# Side-chain choices in a minibinder against a cytoplasmic protein from Bacilli

The starting design is a 63-residue minibinder that rests two helices against a cytoplasmic protein from Bacilli, or possibly one domain of it. Nothing here is measured: all structures and effects on binding are computed predictions.

Target sequence: MERSQLTWEEVSQYEEVKGYGQQVWKHQGEYYLVREEGGIATQRVVYKLPNELFQLLDSGRKSLLEIDFYVKNNCWPPNISQEEADRLFLRDNPELLENDVDNQKLFTRKELEELLPKGSPILASSDSD

Starting binder sequence: SKEEKIKKLKFFIKLTNFNREYRKEEIRAAGFSSEEEAELIDKIDKRADKLIKRIEEKIKELE

Folding the sequences together gives this model.
């Protein structure tokens, strides 16, 4: 999805669609999504919000977070929790379990035995139990 | 491939940030005290930042 040529200064003069924290605006039947982007120097960037996406938002079928993800990525976010996403990611990247108890907690002892090489310090410590 | 691996890692950063904000919205709606809410949000942000930093380090190793 492409940025609009409109600026925040222009869009901020339009009608706010209430309930979205000044992120959704309308003018003459067109809708806009305003996002804060940038690291140190945050700036507001305007995207044209297609009417079909606004209808999903307005009907409650999609949240603003889901619409925002779609605008950036051209796909919907997977319908999984952060914990489920972390588990899938860590199964593919088990070296990230080292020195991170919060990541280790996502797995049972048996699962850790399957994911980690023999001789891992994590497994060696637990084996003494 | 190296490029496909990097693409997956970058997508996971975007997903982690999405889920981080989704969990904060759940916390804000749950009716915790202001102090409890701030503590829970801080924990979520710290965990996500830590994971993203490790992913970014892995991307640098592959690049």
């Amino acid at each position: 999805m492409e940025r609009s040529q409109l600026t925040w200064e222009e869009v901020s003069q339009y009608e706010e669609v209430k309930g979205y924290g000044q992120q959704v605006w309308k003018h003459q039947g067109e809708y806009y999504l305003v996002r804060e982007e940038g690291g140190i120097a945050t700036q507001r960037v305007v995207y044209k919000l297609p009417n079909e996406l606004f209808q999903l938002l307005d009907s409650g079928r999609k949240s603003l977070l889901e619409i925002d993800f779609y605008v950036k990525n051209n796909c919907w976010p997977p319908n999984i929790s952060q914990e489920e996403a972390d588990r899938l990611f860590l199964r593919d990247n088990p070296e990230l379990l080292e020195n991170d108890v919060d990541n280790q907690k996502l797995f049972t002892r048996k699962e850790l035995e399957e994911l980690l090489p023999k001789g891992s310090p994590i497994l060696a410590s637990s084996d003494s139990d | 491939s190296k490029e496909e691996k990097i693409k997956k890692l970058k997508f996971f950063i975007k997903l982690t940030n999405f889920n981080r904000e989704y969990r904060k919205e759940e916390i804000r709606a749950a009716g915790f005290s202001s102090e409890e809410e701030a503590e829970l949000i801080d924990k979520i942000d710290k965990r996500a930042d830590k994971l993203i930093k490790r992913i970014e380090e892995k991307i640098k190793e592959l690049e």

The binder's first helix lays Phe11 and Phe18 against a largely nonpolar patch around target Phe69, while binder Phe12 meets target Ala85 and Phe89. The second helix also reaches Phe89 and forms salt bridges with target Asp86, Glu95 and Asp100. This design is the first baseline, and a mutant replaces the baseline only by outranking it.

1. What does Phe18→Met do in the binder's first helix? It is predicted to destabilize the complex. The original ring lies against target Leu65, Glu66, Phe69 and Pro77. The mutant cannot be placed reliably, but a thin, flexible chain plausibly covers less of that broad surface.

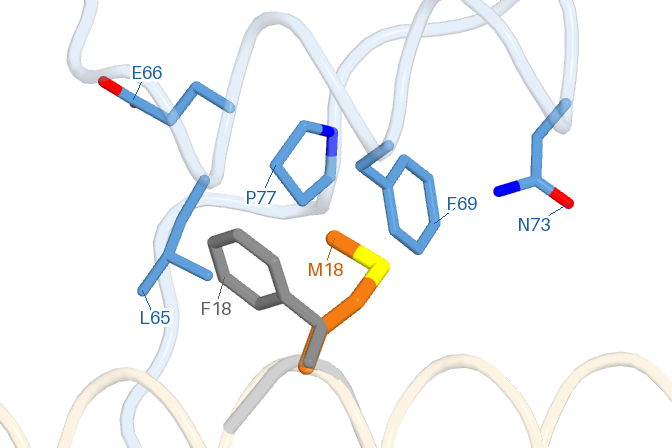
Phe18→Met laid onto the baseline's pose, with the old side chain gray, the new one orange, and target Leu65, Glu66, Phe69, Asn73 and Pro77 blue. Only one of the repeated predictions is pictured each time, with dashes for its possible hydrogen bonds; the description keeps to bonds found in a majority of the models.

2. Does reversing a first-helix charge with Glu21→Lys matter? Predicted affinity stays about the same. Both side chains lean on target Leu65, which suggests that their carbon stems count for more than their charged tips. Glu21 stays.

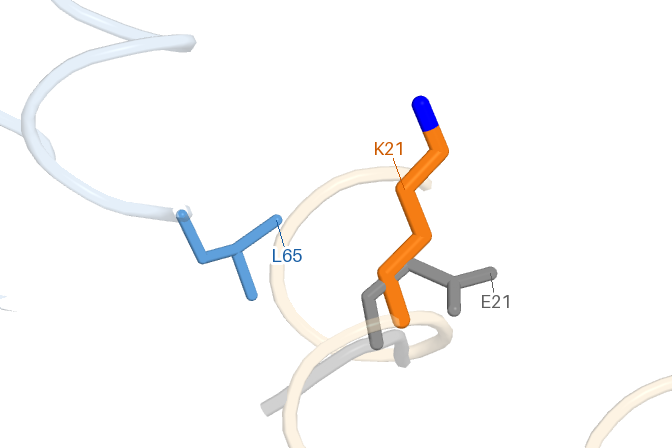
Glu21→Lys beside target Leu65.

3. How does the binder fare with Phe18→Val? The change is expected to hurt. No dependable pose emerges, though valine is probably too short to stretch from target Leu65 to Pro77 as the ring does.

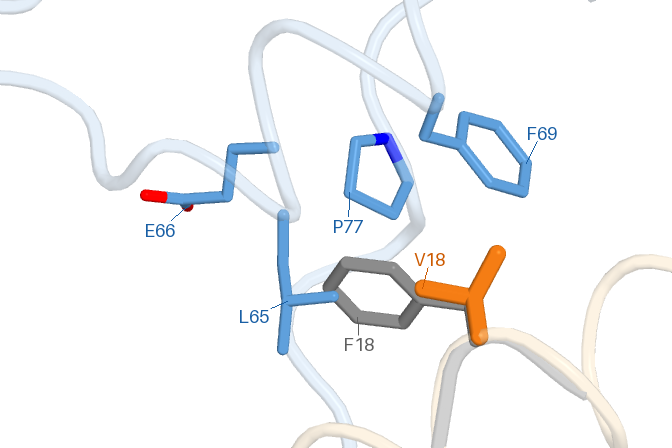
Phe18→Val laid onto the baseline's pose, near target Leu65, Glu66, Phe69 and Pro77.

4. What about the same swap earlier in that helix, Phe12→Val? This is a predicted loss. Phenylalanine touches target Ala85 and Phe89, whereas valine's contacts are uncertain. Its short reach could be responsible, as could its branching next to the backbone, which suits helices poorly.

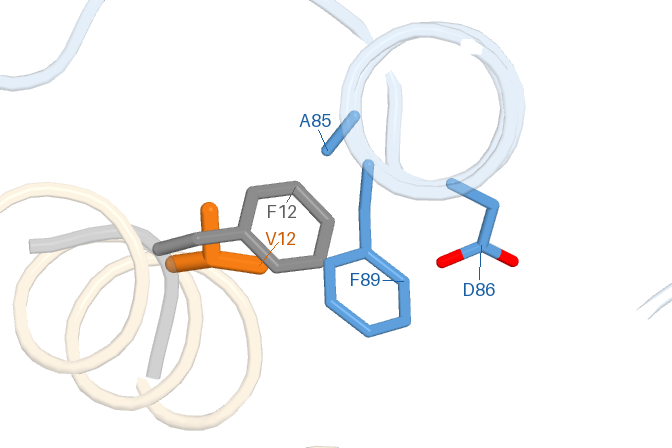
Phe12→Val with target Ala85, Asp86 and Phe89.

5. What follows from Phe11→Ile, one binder position back? Predicted affinity decreases. The ring sits against target Phe69, Cys75 and Pro78, and the mutant's placement is too doubtful for comparison. Since isoleucine is also nonpolar, hydrophobicity alone seems insufficient here.

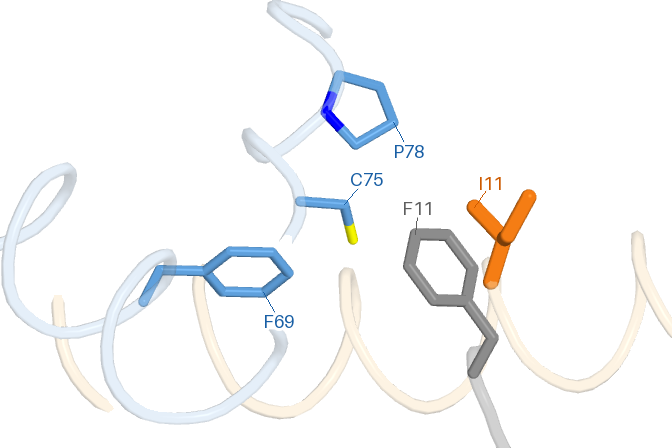
Phe11→Ile with target Phe69, Cys75 and Pro78.

6. Can one polar residue stand in for another in the first helix, as in Asn19→Thr? The swap is predicted to destabilize the complex. Asparagine rests against target Gln82 and hydrogen-bonds to it. Without a trustworthy pose for the mutant, the cause remains open.

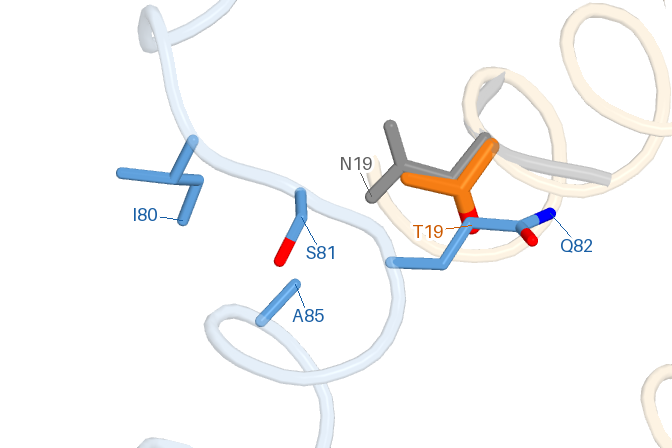
Asn19→Thr near target Ile80, Ser81, Gln82 and Ala85.

7. What does adding a hydroxyl to the binder with Phe12→Tyr do? It is predicted to be roughly neutral. Tyrosine keeps the contact with target Phe89, drops the one with Ala85 and hydrogen-bonds to Asp86. That bond may only repay the cost of taking the hydroxyl out of water. The baseline is unchanged.

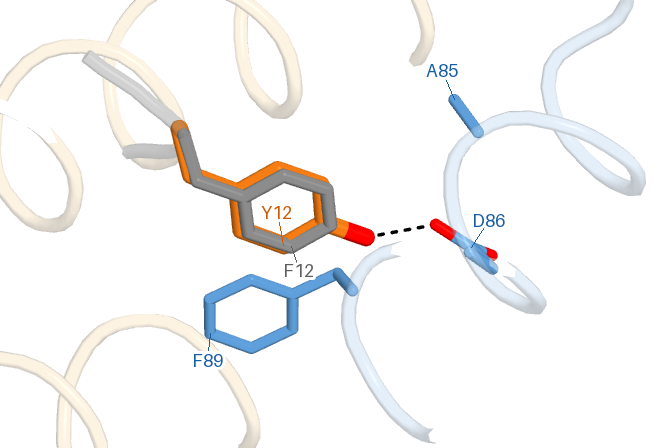
Phe12→Tyr with target Ala85, Asp86 and Phe89.

8. And Phe12→Leu at the same position? This is a large predicted gain, and the mutant becomes the baseline. Leucine itself touches only target Phe89, but binder Leu15, Thr16 and Leu51 now meet target Ile80, Gln82 and Phe89, respectively. Smaller than either ring, yet longer and more at home in a helix than valine, leucine may let both helices settle closer.

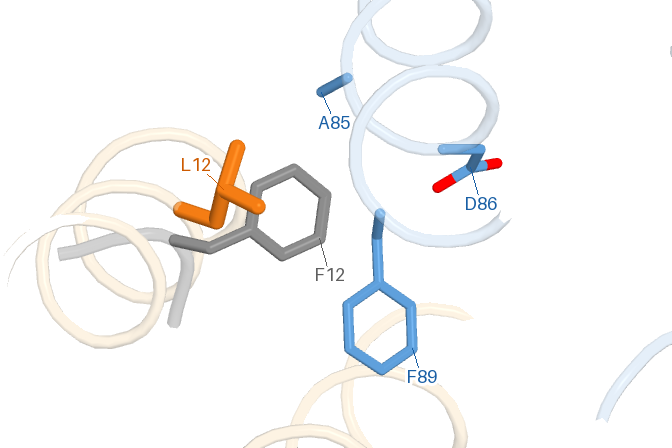
Phe12→Leu with target Ala85, Asp86 and Phe89.

9. How does this baseline respond to Phe18→Asn? Predicted affinity decreases sharply. The ring spanning target Leu65, Glu66, Phe69 and Pro77 gives way to a small amide, and the binder has no reliable placement. Together with methionine and valine, this points to a need for a broad nonpolar face.

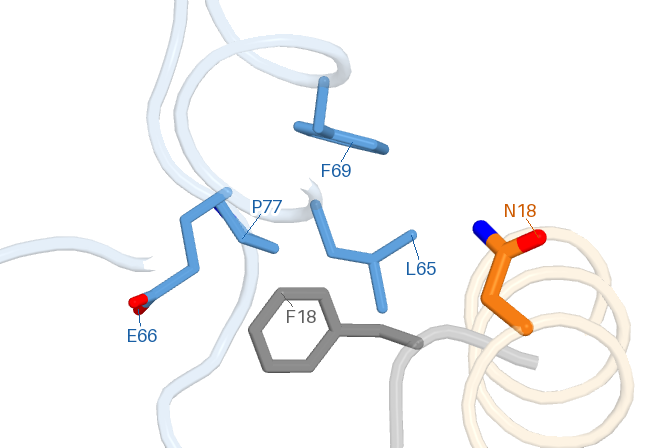
Phe18→Asn with target Leu65, Glu66, Phe69 and Pro77.

10. What happens with Phe11→Met in the binder? It is predicted to stabilize the complex greatly, and it joins Leu12 in the baseline. Of the ring's target partners, Phe69, Cys75 and Pro78, methionine keeps only Pro78. Binder Lys14 now reaches target Phe69, while binder Lys58 loses its salt bridge to target Glu95. These contacts do not readily explain the gain, although an unbranched chain may fit more easily than phenylalanine or isoleucine.

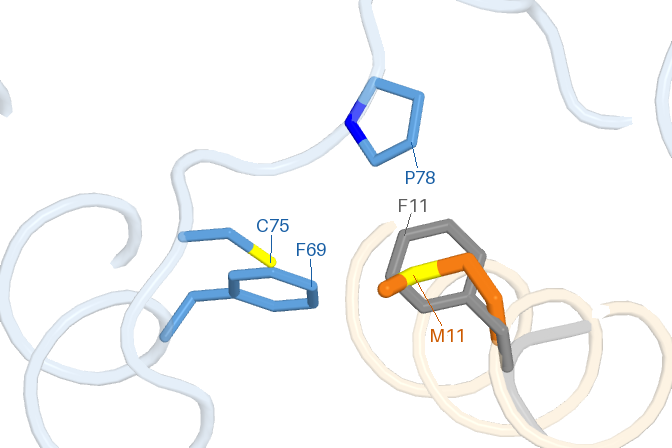
Phe11→Met with target Phe69, Cys75 and Pro78.

11. One helical turn along, what is the effect of Lys14→Tyr? It is expected to hurt badly. Tyrosine keeps lysine's contacts with target Phe69 and Asn73 and adds Lys72, while binder Met11 picks up target Cys75. The extra contacts leave the loss unexplained; lysine's charge or flexibility may matter.

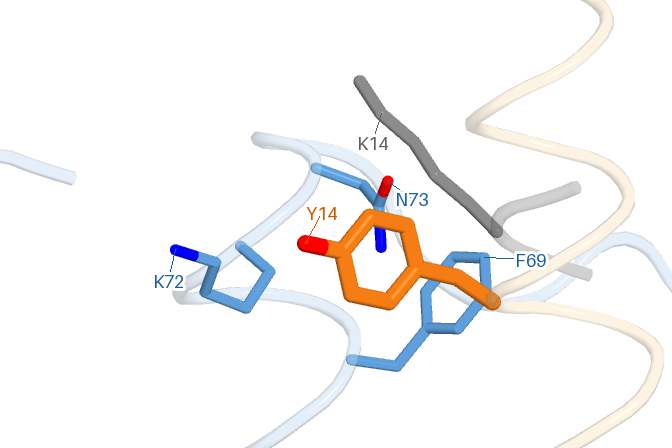
Lys14→Tyr with target Phe69, Lys72 and Asn73.

12. Does Tyr22→Thr, later in the first helix, make a difference? Little is predicted, and Tyr22 stays. Threonine only grazes target Leu65, where tyrosine rests against it, but binder Glu25 comes into contact with that leucine and may compensate.

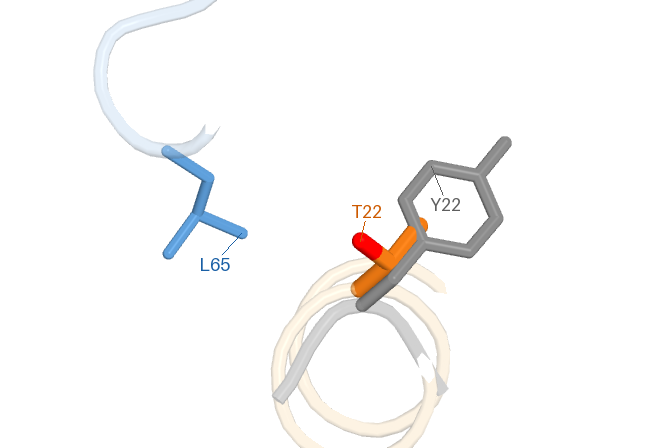
Tyr22→Thr beside target Leu65.

13. How does Asn19→Thr fare now that the binder carries Met11 and Leu12? The result is a large predicted loss. Threonine touches and hydrogen-bonds to target Gln82 as asparagine does, but binder Thr16 loses its contact with that residue. Branching next to the backbone may disturb this stretch of helix, which would fit the outcome in both backgrounds.

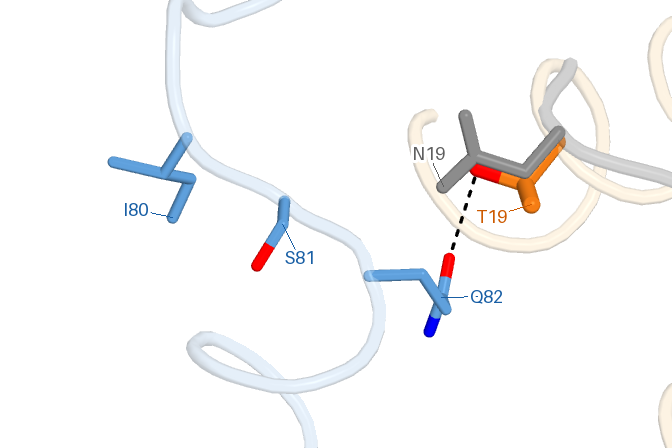
Asn19→Thr near target Ile80, Ser81 and Gln82.

14. In the binder's second helix, what comes of Arg54→Lys? Predicted affinity is essentially level, so Arg54 remains. Either residue lies along target Phe89 and Leu96, suggesting that either long stem will serve. An added contact between binder Glu25 and target Leu65 brings no evident benefit.

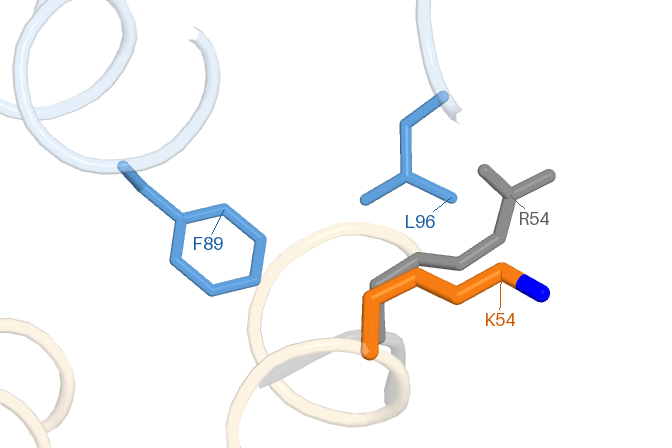
Arg54→Lys with target Phe89 and Leu96.

15. What about Leu51→Met, a turn earlier in that helix? The change is expected to help and is carried forward. Leucine meets only target Phe89, whereas methionine also reaches Asp86 and Leu90. Binder Arg47 gains a hydrogen bond to target Asn103, and binder Lys58 touches target Phe89 and recovers its salt bridge to Glu95. The longer chain seems to fill this space and seat the helix better.

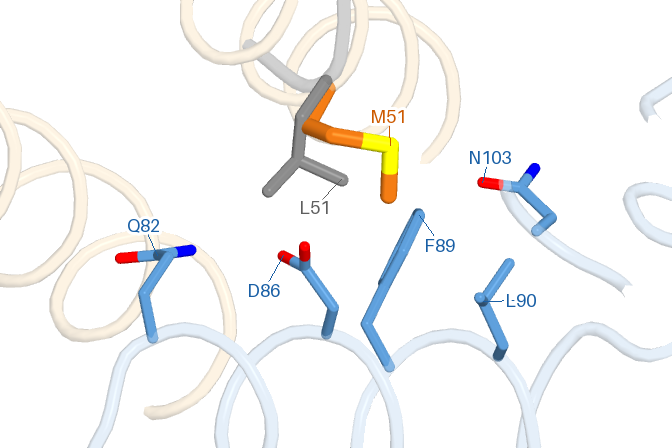
Leu51→Met with target Gln82, Asp86, Phe89, Leu90 and Asn103.

16. What does shortening a first-helix side chain with Glu25→Ala do? It has no clear predicted effect, and Glu25 is kept. Glutamate only brushes target Leu65 and alanine makes no lasting contact, so this position appears peripheral.

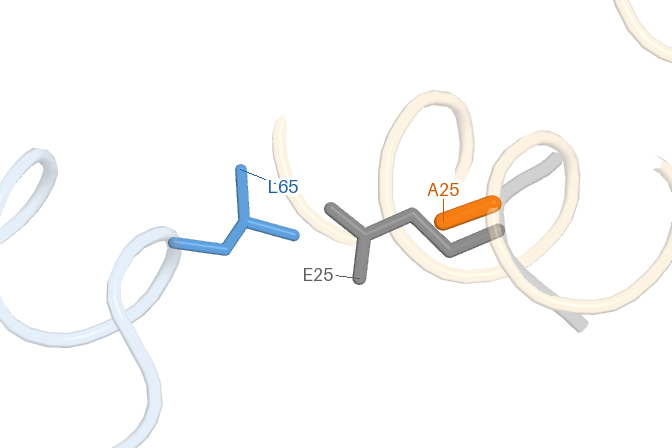
Glu25→Ala beside target Leu65.

The best design overall is Phe11→Met/Phe12→Leu/Leu51→Met, a large predicted gain over the start, with a confidently modelled interface.

Final binder sequence: SKEEKIKKLKMLIKLTNFNREYRKEEIRAAGFSSEEEAELIDKIDKRADKMIKRIEEKIKELE

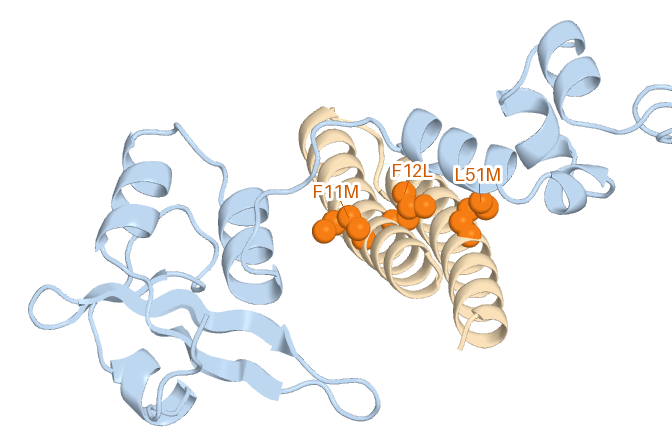
The whole final complex, with the target pale blue, the binder pale orange and the side chains from Phe11→Met/Phe12→Leu/Leu51→Met as orange spheres.

For this target, the predictions favor a binder that covers two largely nonpolar patches with side chains of suitable shape. On the patch formed by target Leu65, Phe69, Pro77 and Pro78, they favor phenylalanine at binder position 18, flexible methionine at 11 and lysine at 14. Around target Phe89, they favor medium-sized leucine at binder position 12 and the longer reach of methionine at 51.

Polar contacts complete the modelled interface. Binder Thr16 and Asn19 hydrogen-bond to target Gln82, and binder Lys8, Arg47, Lys50 and Lys58 pair with target Asp92, Asp86, Asp100 and Glu95, respectively, although no mutant tests those salt bridges directly. Binder positions 21, 22, 25 and 54 each tolerate the one substitution tried.

The predictions argue against giving up the binder's ring at 18, placing tyrosine at 14, or using side chains that branch next to the backbone at 11, 12 or 19. They also disfavor phenylalanine at 11 and 12, where a slimmer side chain can do much better despite touching fewer target residues.